# An antibody against the cysteine-bearing loops of a DUF951 protein

The binder covered a surface made of two cysteine-bearing loops, the strands beside them and part of a helix. This surface belonged to a DUF951 domain-containing protein from the Terrabacteria group, and the binder was an antibody Fv. All structures here were computed, and each mutation's effect was inferred from how a predicted interface was rated, without any measurement.

Target sequence: MIPLQVGDTIRLRKPHPCGSHDWKVMRTGMDFRIQCLGCQHQAWIPRVKLERQLKEILQKTDSAEL

Starting antibody: VH: QVQLQQSGAELAKPGASVNLSCKASGYTSTSNPMHWVKQRPGQGLEWIGYIVAANDRISYNQQFKDKATLTADKSSSTAYMQLSRLTYEDSSVYYCARISFELTEGNSDDNVWGTGTTVTVSS VL: DVLMTQIPLSLPVSLGDQASISCRSSQNLPPFLGNIYLEWYLQKPGQSPKLLIYKASNRFSGVPDRFSGSGSGTDFTLKISRVEAEDLGVYYCFQYNKLPYTFGSGTKLEIK

Modelled complex:
């Protein structure tokens, strides 16, 4: 299980139709809510599918700010 | 209900530039790109590019990257396209269109087209 | 680039006929999270295009149920079960699955 947090930015192997590969994690769990950094569209994706599509974690959030 | 109001017809000389505008009224979504489409007289539709007002993300069709410049003004809900170095082949109707990437049920505001702006390039 | 080829280019009909228009992509249009970004438009003379079908098979708001879309992969079809006078014009398919986005070549639906 890959340790992703709300606020992390990630790169997926397949792009959104807008052309961007990069997403911000908005919610975590068995299903993730992710926001496309190209066009701001938000989508739900199952954790299993997200982990299979994950190419890179671009930036980890700073949880100390909570 | 979203409506797209496009600027009026343009008559320009070869080598000039024109600025086209597309103002959205009603519902506006920052995640919905504004697309621009060209149609030569009696011909089909060509996709020029889109702009996302929320973050100024722009994507151009390579064929138009040296012809068209897309911008947006969030405060006025207006998208702009500048056409530069005009030639006779740029004479066309130019549409703006709001076309959603959202994947849910069809909504009348998820696909809206302007009425088009006619650009005529003539010496 | 994904080339969208429409067949036929011209489709003469009588009112009340069935009509079928084909759109083929030069590359597979794979679903993104279960959706295929393939649309069908009707453009009447002097008007902007009007959306009929989105996500390959869903009728847009206000579109009569005599219009239906189907297909996946590279082959897509628009059908009109009973052509009415208001259905005449040029039909375009449009893909925005992969950049650059592309329209089909167009199919003119016209009276015999």
């Amino acid at each position: 299980m890959i340790p992703l947090q709300v606020g992390d930015t990630i790169r997926l192997r397949k792009p959104h139709p807008c052309g961007s590969h990069d997403w911000k994690v908005m919610r975590t769990g068995m299903d993730f809510r992710i926001q496309c950094l190209g066009c701001q569209h938000q989508a739900w994706i199952p954790r299993v599918k997200l982990e299979r599509q994950l190419k890179e974690i671009l930036q980890k959030t700073d949880s100390a700010e909570l | 209900q979203v409506q797209l109001q496009q600027s009026g017809a343009e008559l320009a000389k070869p080598g000039a530039s024109v600025n086209l505008s597309c103002k959205a009224s009603g519902y506006t979504s920052t995640s919905n790109p504004m697309h621009w489409v060209k149609q030569r007289p009696g011909q089909g539709l060509e996709w020029i590019g889109y702009i996302v007002a929320a973050n100024d993300r722009i994507s151009y069709n390579q064929q138009f990257k040296d012809k068209a410049t897309l911008t947006a003004d969030k405060s006025s809900s207006t998208a702009y396209m500048q056409l530069s170095r005009l030639t006779y082949e740029d004479s066309s109707v130019y549409y703006c269109a709001r076309i959603s990437f959202e994947l849910t049920e069809g909504n009348s505001d998820d696909n809206v087209w302007g009425t088009g702006t006619t650009v005529t390039v003539s010496s | 680039d994904v080339l969208m080829t429409q067949i036929p280019l011209s489709l003469p009909v009588s009112l009340g006929d069935q009509a079928s228009i084909s759109c083929r992509s030069s590359q597979n249009l794979p679903p993104f999270l279960g959706n295929i970004y393939l649309e069908w438009y009707l453009q009447k003379p002097g008007q902007s295009p009007k959306l009929l079908i989105y996500k390959a098979s869903n009728r847009f708001s206000g579109v009569p149920d005599r219009f239906s879309g189907s297909g996946s992969g590279t082959d897509f079809t628009l059908k009109i079960s009973r052509v009415e006078a208001e259905d005449l014009g040029v039909y375009y398919c449009f893909q925005y699955n992969k950049l650059p986005y592309t329209f089909g070549s167009g199919t003119k639906l016209e009276i015999k």

Numbering runs sequentially along each chain. Antibody residues are labelled heavy or light, and unlabelled residues belong to the target.

In the starting model, heavy F101 lay against H16, P17, C18 and C39. The second heavy-chain loop, CDR-H2, hydrogen-bonded to the target's backbone, while the first light-chain loop, CDR-L1, reached W23, I45 and K49. Each mutant was made from and compared with the current lead, initially this design.

## Heavy V52N, R57T, F101V and L103Q

This mutant was expected to be a weaker binder. Heavy V52 had touched C39, heavy R57 had bonded to the C18 backbone, heavy F101 had spanned both cysteine loops, and heavy L103 had grazed H41. Shorter or more polar replacements may have covered this patch less well, but the mutant could not be placed reliably.

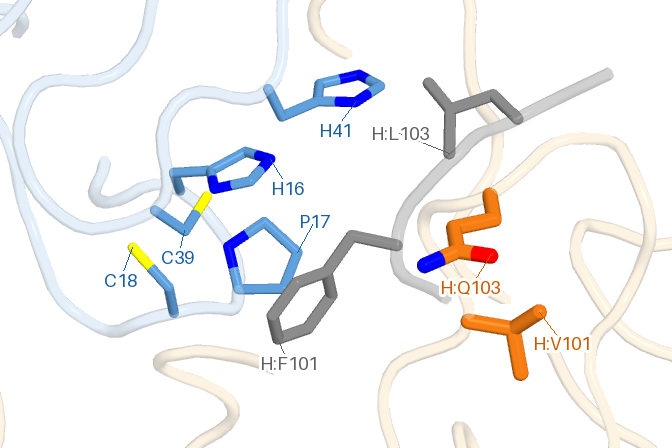
Heavy F101V and L103Q are shown near H16, P17, C18, C39 and H41, with old side chains gray, new ones orange and target residues blue. The close-ups each come from a single predicted structure, whose polar contacts are dashed; the text counts only contacts that most of the models share.

## Heavy E102L

Heavy E102L was predicted to diminish binding sharply. The CDR-H3 glutamate had rested on H41 and hydrogen-bonded to it. Leucine cannot make that side-chain bond, a plausible cause of the decline, although its own position was uncertain.

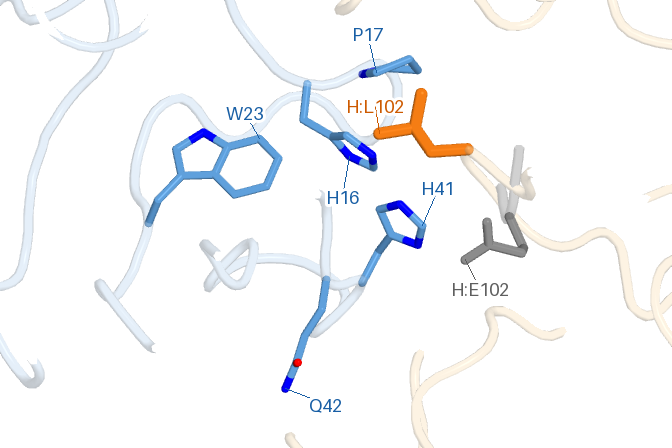
Heavy E102L is shown with H16, P17, W23, H41 and Q42.

## Heavy F101V and L103I with light L33I and N97D

A much weaker binder was expected from this combination, which gave no dependable structure. Valine again replaced the broad heavy F101 ring, and light L33, which had touched I45 and K49, changed its branching. Heavy L103 and light N97 had only skimmed H41 and P17, respectively. No single mutation could be blamed.

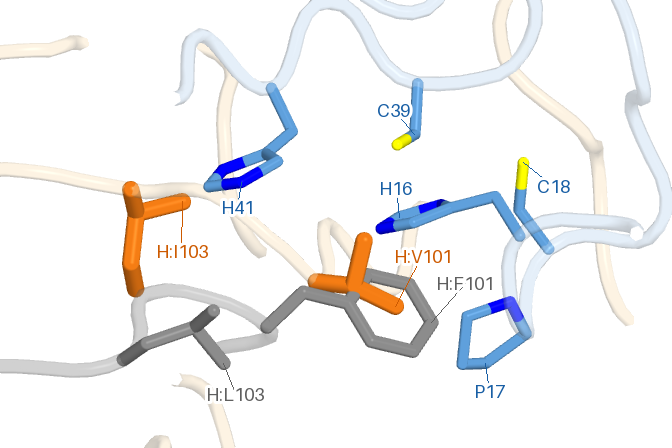
Heavy F101V and L103I appear beside H16, P17, C18, C39 and H41.

## Heavy R57S

Predicted binding diminished with heavy R57S. Arginine had reached from CDR-H2 to lie against G38 and bond to the C18 backbone. The new arrangement was unresolved, but serine, like threonine earlier, was probably too short to do both.

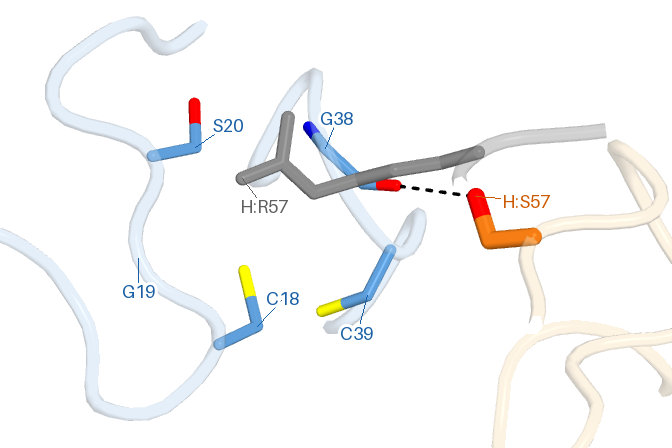
Heavy R57S is drawn with C18, G19, S20, G38 and C39.

## Light F32G, L33R, L99F and Y101V

Together these mutations were predicted to diminish binding greatly. Glycine removed the ring that had covered H16, P17 and W23, and arginine put a positive charge near K49. In CDR-L3, valine lacked the tyrosine hydroxyl available to the P17 backbone, while phenylalanine enlarged a marginal contact. Without a trustworthy model, each remained only a possible cause.

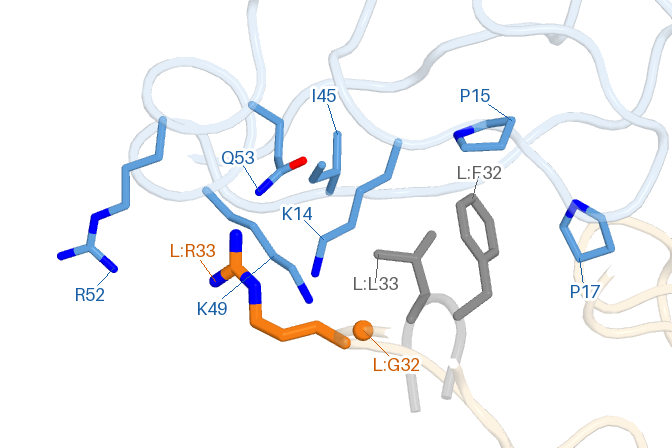
Light L33R and F32G are overlaid on the earlier pose near K14, P15, P17, I45, K49, R52 and Q53.

## Heavy S31G

Heavy S31G was predicted to boost binding greatly, and the mutant became the current lead. The CDR-H1 serine had pressed against Q40, whereas glycine only brushed C39 and Q40. These contacts did not explain the gain. Removing the side chain may have eased crowding or freed the backbone.

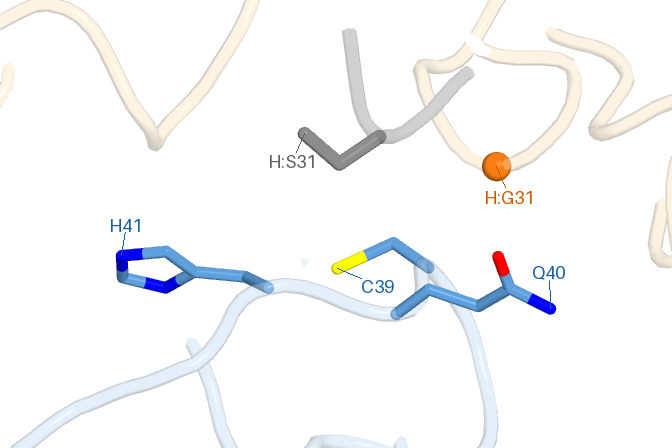
Heavy S31G is shown beside C39, Q40 and H41.

## Light F32L

With light F32L, the antibody was expected to be a far weaker binder and had no well-defined placement. Phenylalanine had offered a flat face to the rings of H16, P17 and W23. Leucine remained nonpolar but was not aromatic, which suggested that this patch favored a ring from the antibody.

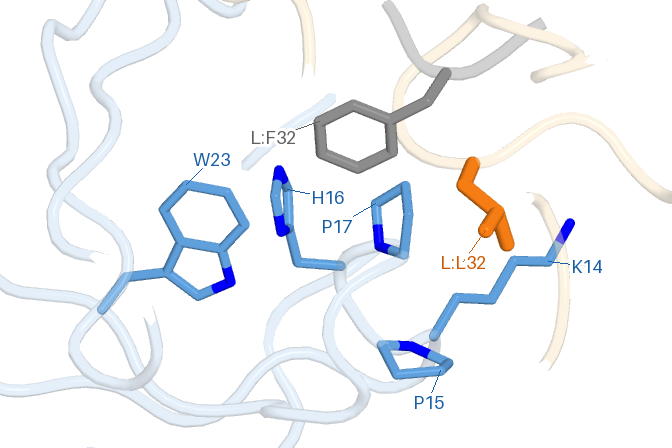
Light F32L appears with K14, P15, H16, P17 and W23.

## Heavy P33Y and N55D with light F32L and L99R

These mutations were predicted to diminish binding severely, leaving the complex uncertain. Heavy P33 had touched C39 and light L99 had touched C18, and both gave way to larger residues. Heavy N55 had bonded to the L37 and G38 backbone, where aspartate could not act as a donor. Light F32L alone might have accounted for the decline.

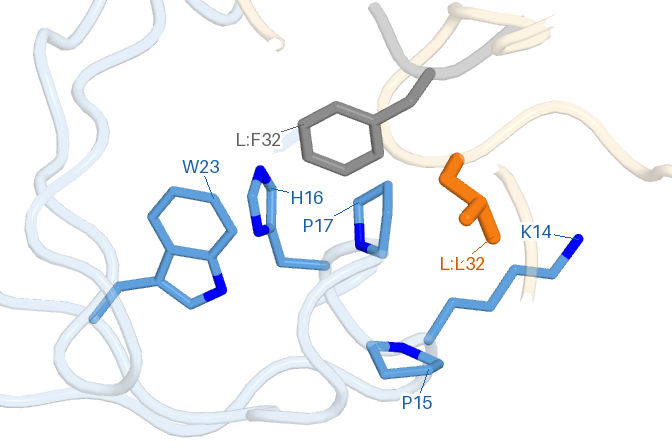
Light F32L, from this combination, is drawn with K14, P15, H16, P17 and W23.

## Light L33D

The light L33D mutant was expected to be a weaker binder. Leucine had lain against I45 and K49, while aspartate touched A43 instead and made no salt bridge to the lysine. Leaving the nonpolar I45 uncovered was a likely cost.

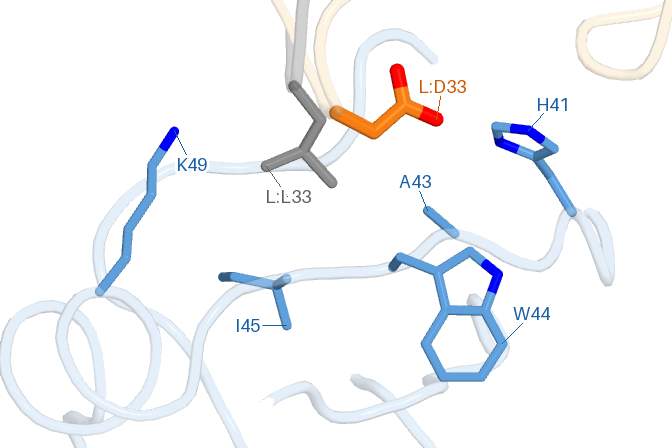
Light L33D is shown near H41, A43, W44, I45 and K49.

## Heavy F101L and E102H with light F32Q and L99T

Binding was predicted to diminish steeply for this mutant. It lost the heavy F101 ring, which in the current lead also reached H41, and the light F32 ring over P17 and W23. The neighbors of H41 and C18 at heavy 102 and light 99 changed too. Reduced aromatic packing was a reasonable explanation, though no reliable structure supported it.

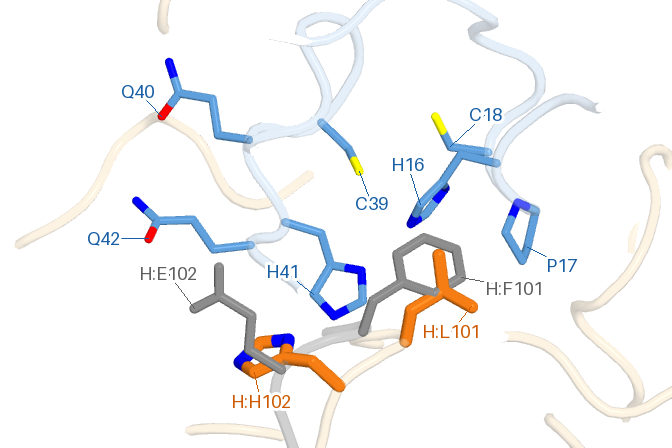
Heavy F101L and E102H are superimposed on the earlier pose with H16, P17, C18, C39, Q40, H41 and Q42.

## Light P31Y, F32L, L33D and N97H

This set was predicted to boost binding and was carried forward as the current lead. Light P31 had made no lasting contact, but tyrosine there lay against K14, P15, H16, P17 and W23 and hydrogen-bonded to the P15 and H16 backbone. Light L32 now touched K14, I45 and Q53, and its backbone bonded to K49. Light D33 met A43, and light H97 grazed K14 and P17. Elsewhere, heavy Y50 gained packing against C18, as did light Y101 against P17.

Light F32L and L33D had each been unfavorable alone. Here the loop's roles appeared to shift by one residue, with tyrosine taking over the aromatic patch and leucine covering I45. That could explain the reversal, but the gain belonged to the combination.

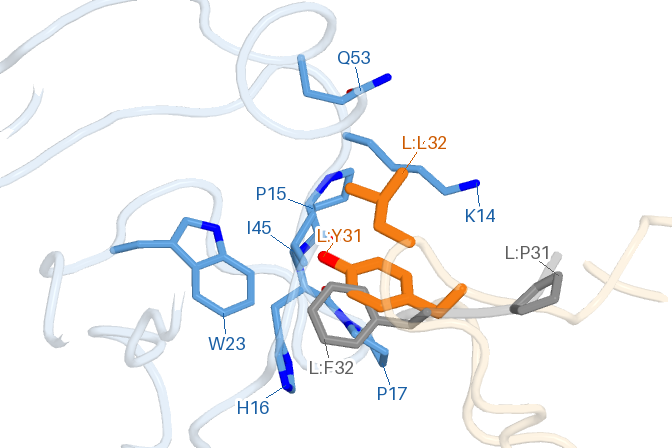
Light F32L and P31Y are shown with K14, P15, H16, P17, W23, I45 and Q53, with the old binder laid onto the new pose.

## Light Y37R

Light Y37R was predicted to diminish binding. Arginine still touched P17, as tyrosine had, but heavy F101 lost its packing against H16 and P17, and heavy Y50 lost its packing against C18. The tyrosine may have supported the surrounding interface better than a flexible, charged side chain could.

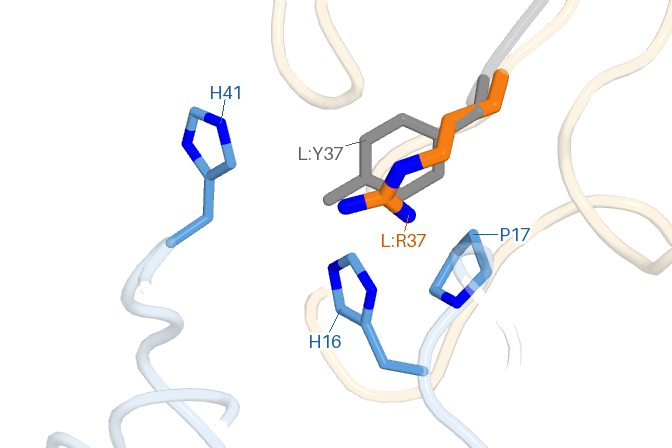
Light Y37R is drawn beside H16, P17 and H41.

## Heavy G31P, Y50G and N55Q with light D33E

This mutant was expected to be a much weaker binder and could not be positioned with confidence. Proline stiffened heavy position 31, and glycine removed the tyrosine that had packed against C18 and bonded to its backbone. The other mutations lengthened the side chains facing L37 and G38 (heavy 55) and A43 (light 33). Their separate effects were unknown.

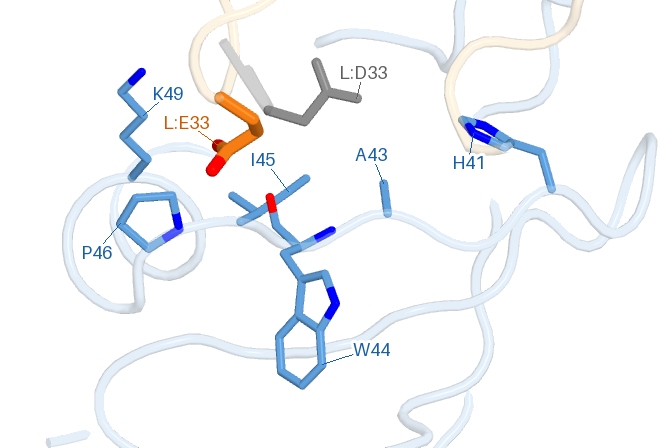
Light D33E is overlaid on the earlier pose with H41, A43, W44, I45, P46 and K49.

## Light Y96I

A weaker binder was expected from light Y96I. Both tyrosine and isoleucine made only glancing contact with P17, so the contacts did not explain the loss. The ring may have helped to shape CDR-L3.

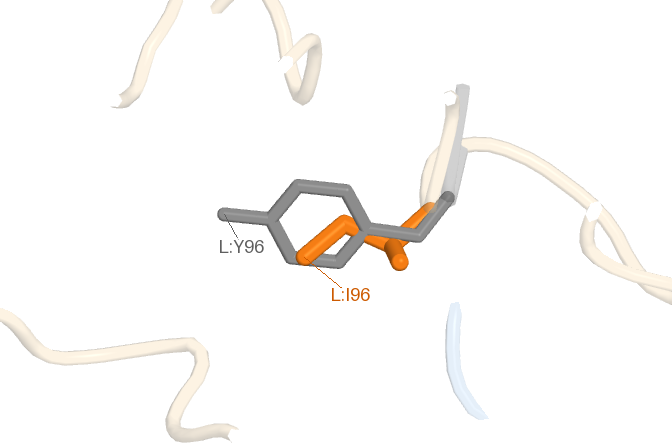
Light Y96I is shown with no target residue close enough to draw.

## Heavy R57D and F101W with light D33R and L99W

Predicted binding diminished greatly, and the antibody's placement became doubtful. Aspartate shortened heavy 57, which had touched S20 and G38, and reversed its charge. Light 33 underwent the opposite reversal beside A43. Tryptophans at heavy 101 and light 99 may have crowded C18, which both original residues had touched.

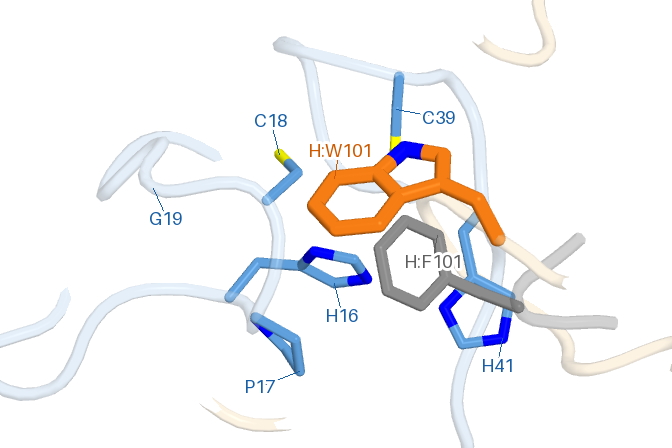
Heavy F101W is superimposed on the earlier pose near H16, P17, C18, G19, C39 and H41.

## Heavy S108A

Heavy S108A was predicted to leave binding essentially unchanged and was not kept. Neither residue at this CDR-H3 position contacted the target consistently, so the hydroxyl appeared dispensable.

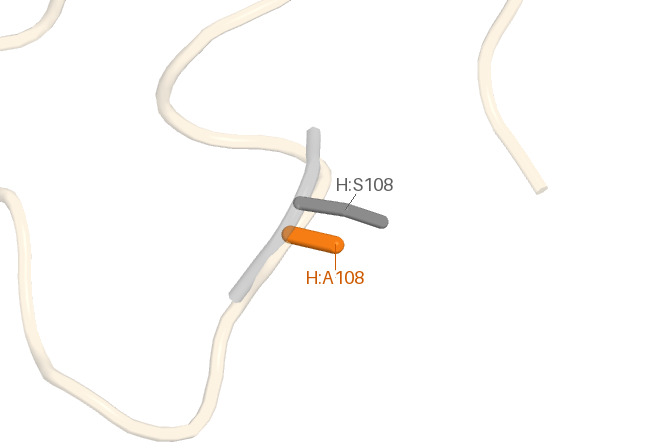
Heavy S108A is drawn with no target residue in range.

## Heavy N55K and F101G with light Y96F and Y101M

The resulting antibody was expected to be a far weaker binder, with no credible pose. Glycine removed the central heavy F101 ring, and lysine replaced the short amide bonded to L37 and G38. Both light-chain tyrosines near P17 lost their hydroxyls, and light Y101 had bonded to that residue's backbone. Several of these changes could have contributed.

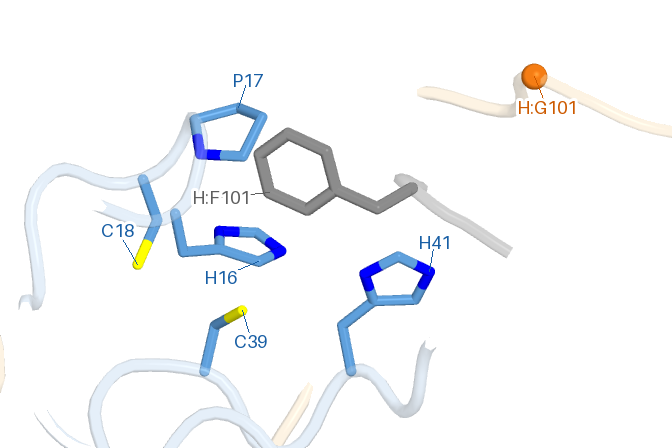
Heavy F101G is laid onto the earlier pose with H16, P17, C18, C39 and H41.

## Light P30D

Light P30D was predicted to boost binding, making this mutant the current lead. Neither proline nor aspartate had a persistent target contact, so no direct interaction explained the gain. Replacing proline may have let CDR-L1 position the neighboring light Y31 more easily.

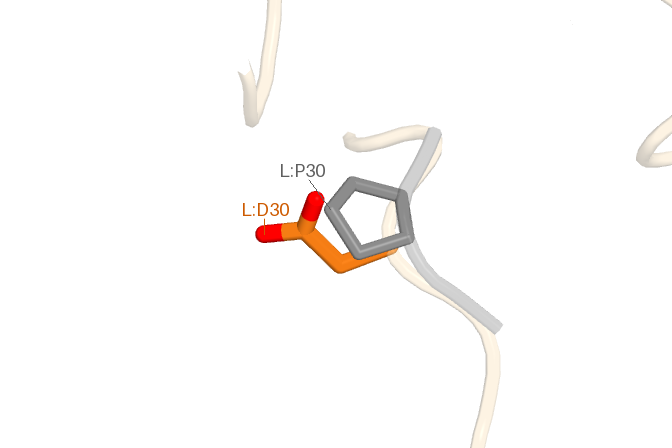
Light P30D is shown without target residues, none being close enough.

## What the target favored

The best design carried heavy S31G and light P30D, P31Y, F32L, L33D and N97H. It had a confidently modelled interface and was expected to be a much stronger binder than the starting antibody.

Final antibody: VH: QVQLQQSGAELAKPGASVNLSCKASGYTSTGNPMHWVKQRPGQGLEWIGYIVAANDRISYNQQFKDKATLTADKSSSTAYMQLSRLTYEDSSVYYCARISFELTEGNSDDNVWGTGTTVTVSS VL: DVLMTQIPLSLPVSLGDQASISCRSSQNLDYLDGNIYLEWYLQKPGQSPKLLIYKASNRFSGVPDRFSGSGSGTDFTLKISRVEAEDLGVYYCFQYHKLPYTFGSGTKLEIK

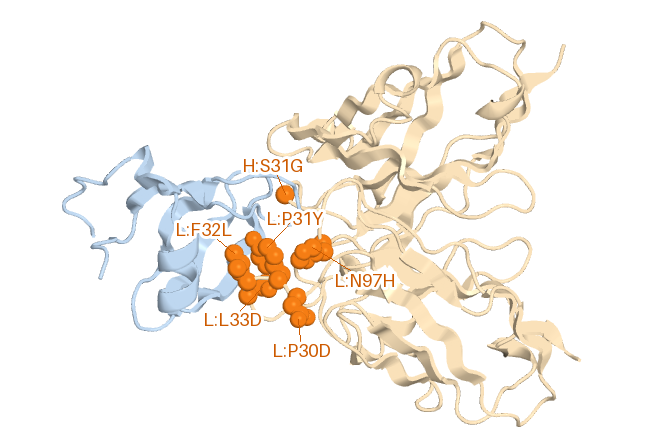
The final complex is shown with the target pale blue, the binder pale orange and side chains that differ from the start as orange spheres.

The predictions favored aromatic rings around the K14 to C18 stretch, supplied by heavy Y50 and F101 and light Y31, Y37 and Y101. They also favored polar side chains able to bond to exposed backbone: heavy Y50 and R57 at C18, heavy N55 at G38, light Y31 at P15 and H16, and light Y101 at P17. Heavy E102 suited H41 and the Q42 backbone, while leucines at light 32 and 99 covered I45 and C18, respectively. At the margins, glycine was preferred at heavy 31, aspartate at light 30 and tyrosine at light 96.

The predictions argued against shortening heavy R57, making heavy E102 nonpolar or putting arginine at light 37. Every replacement of heavy F101 also fared worse, although none was tried alone. Light L32 and D33 were favored only in the combination that included light Y31, so CDR-L1 was best treated as a unit that kept a ring against H16 and P17 and a nonpolar side chain against I45.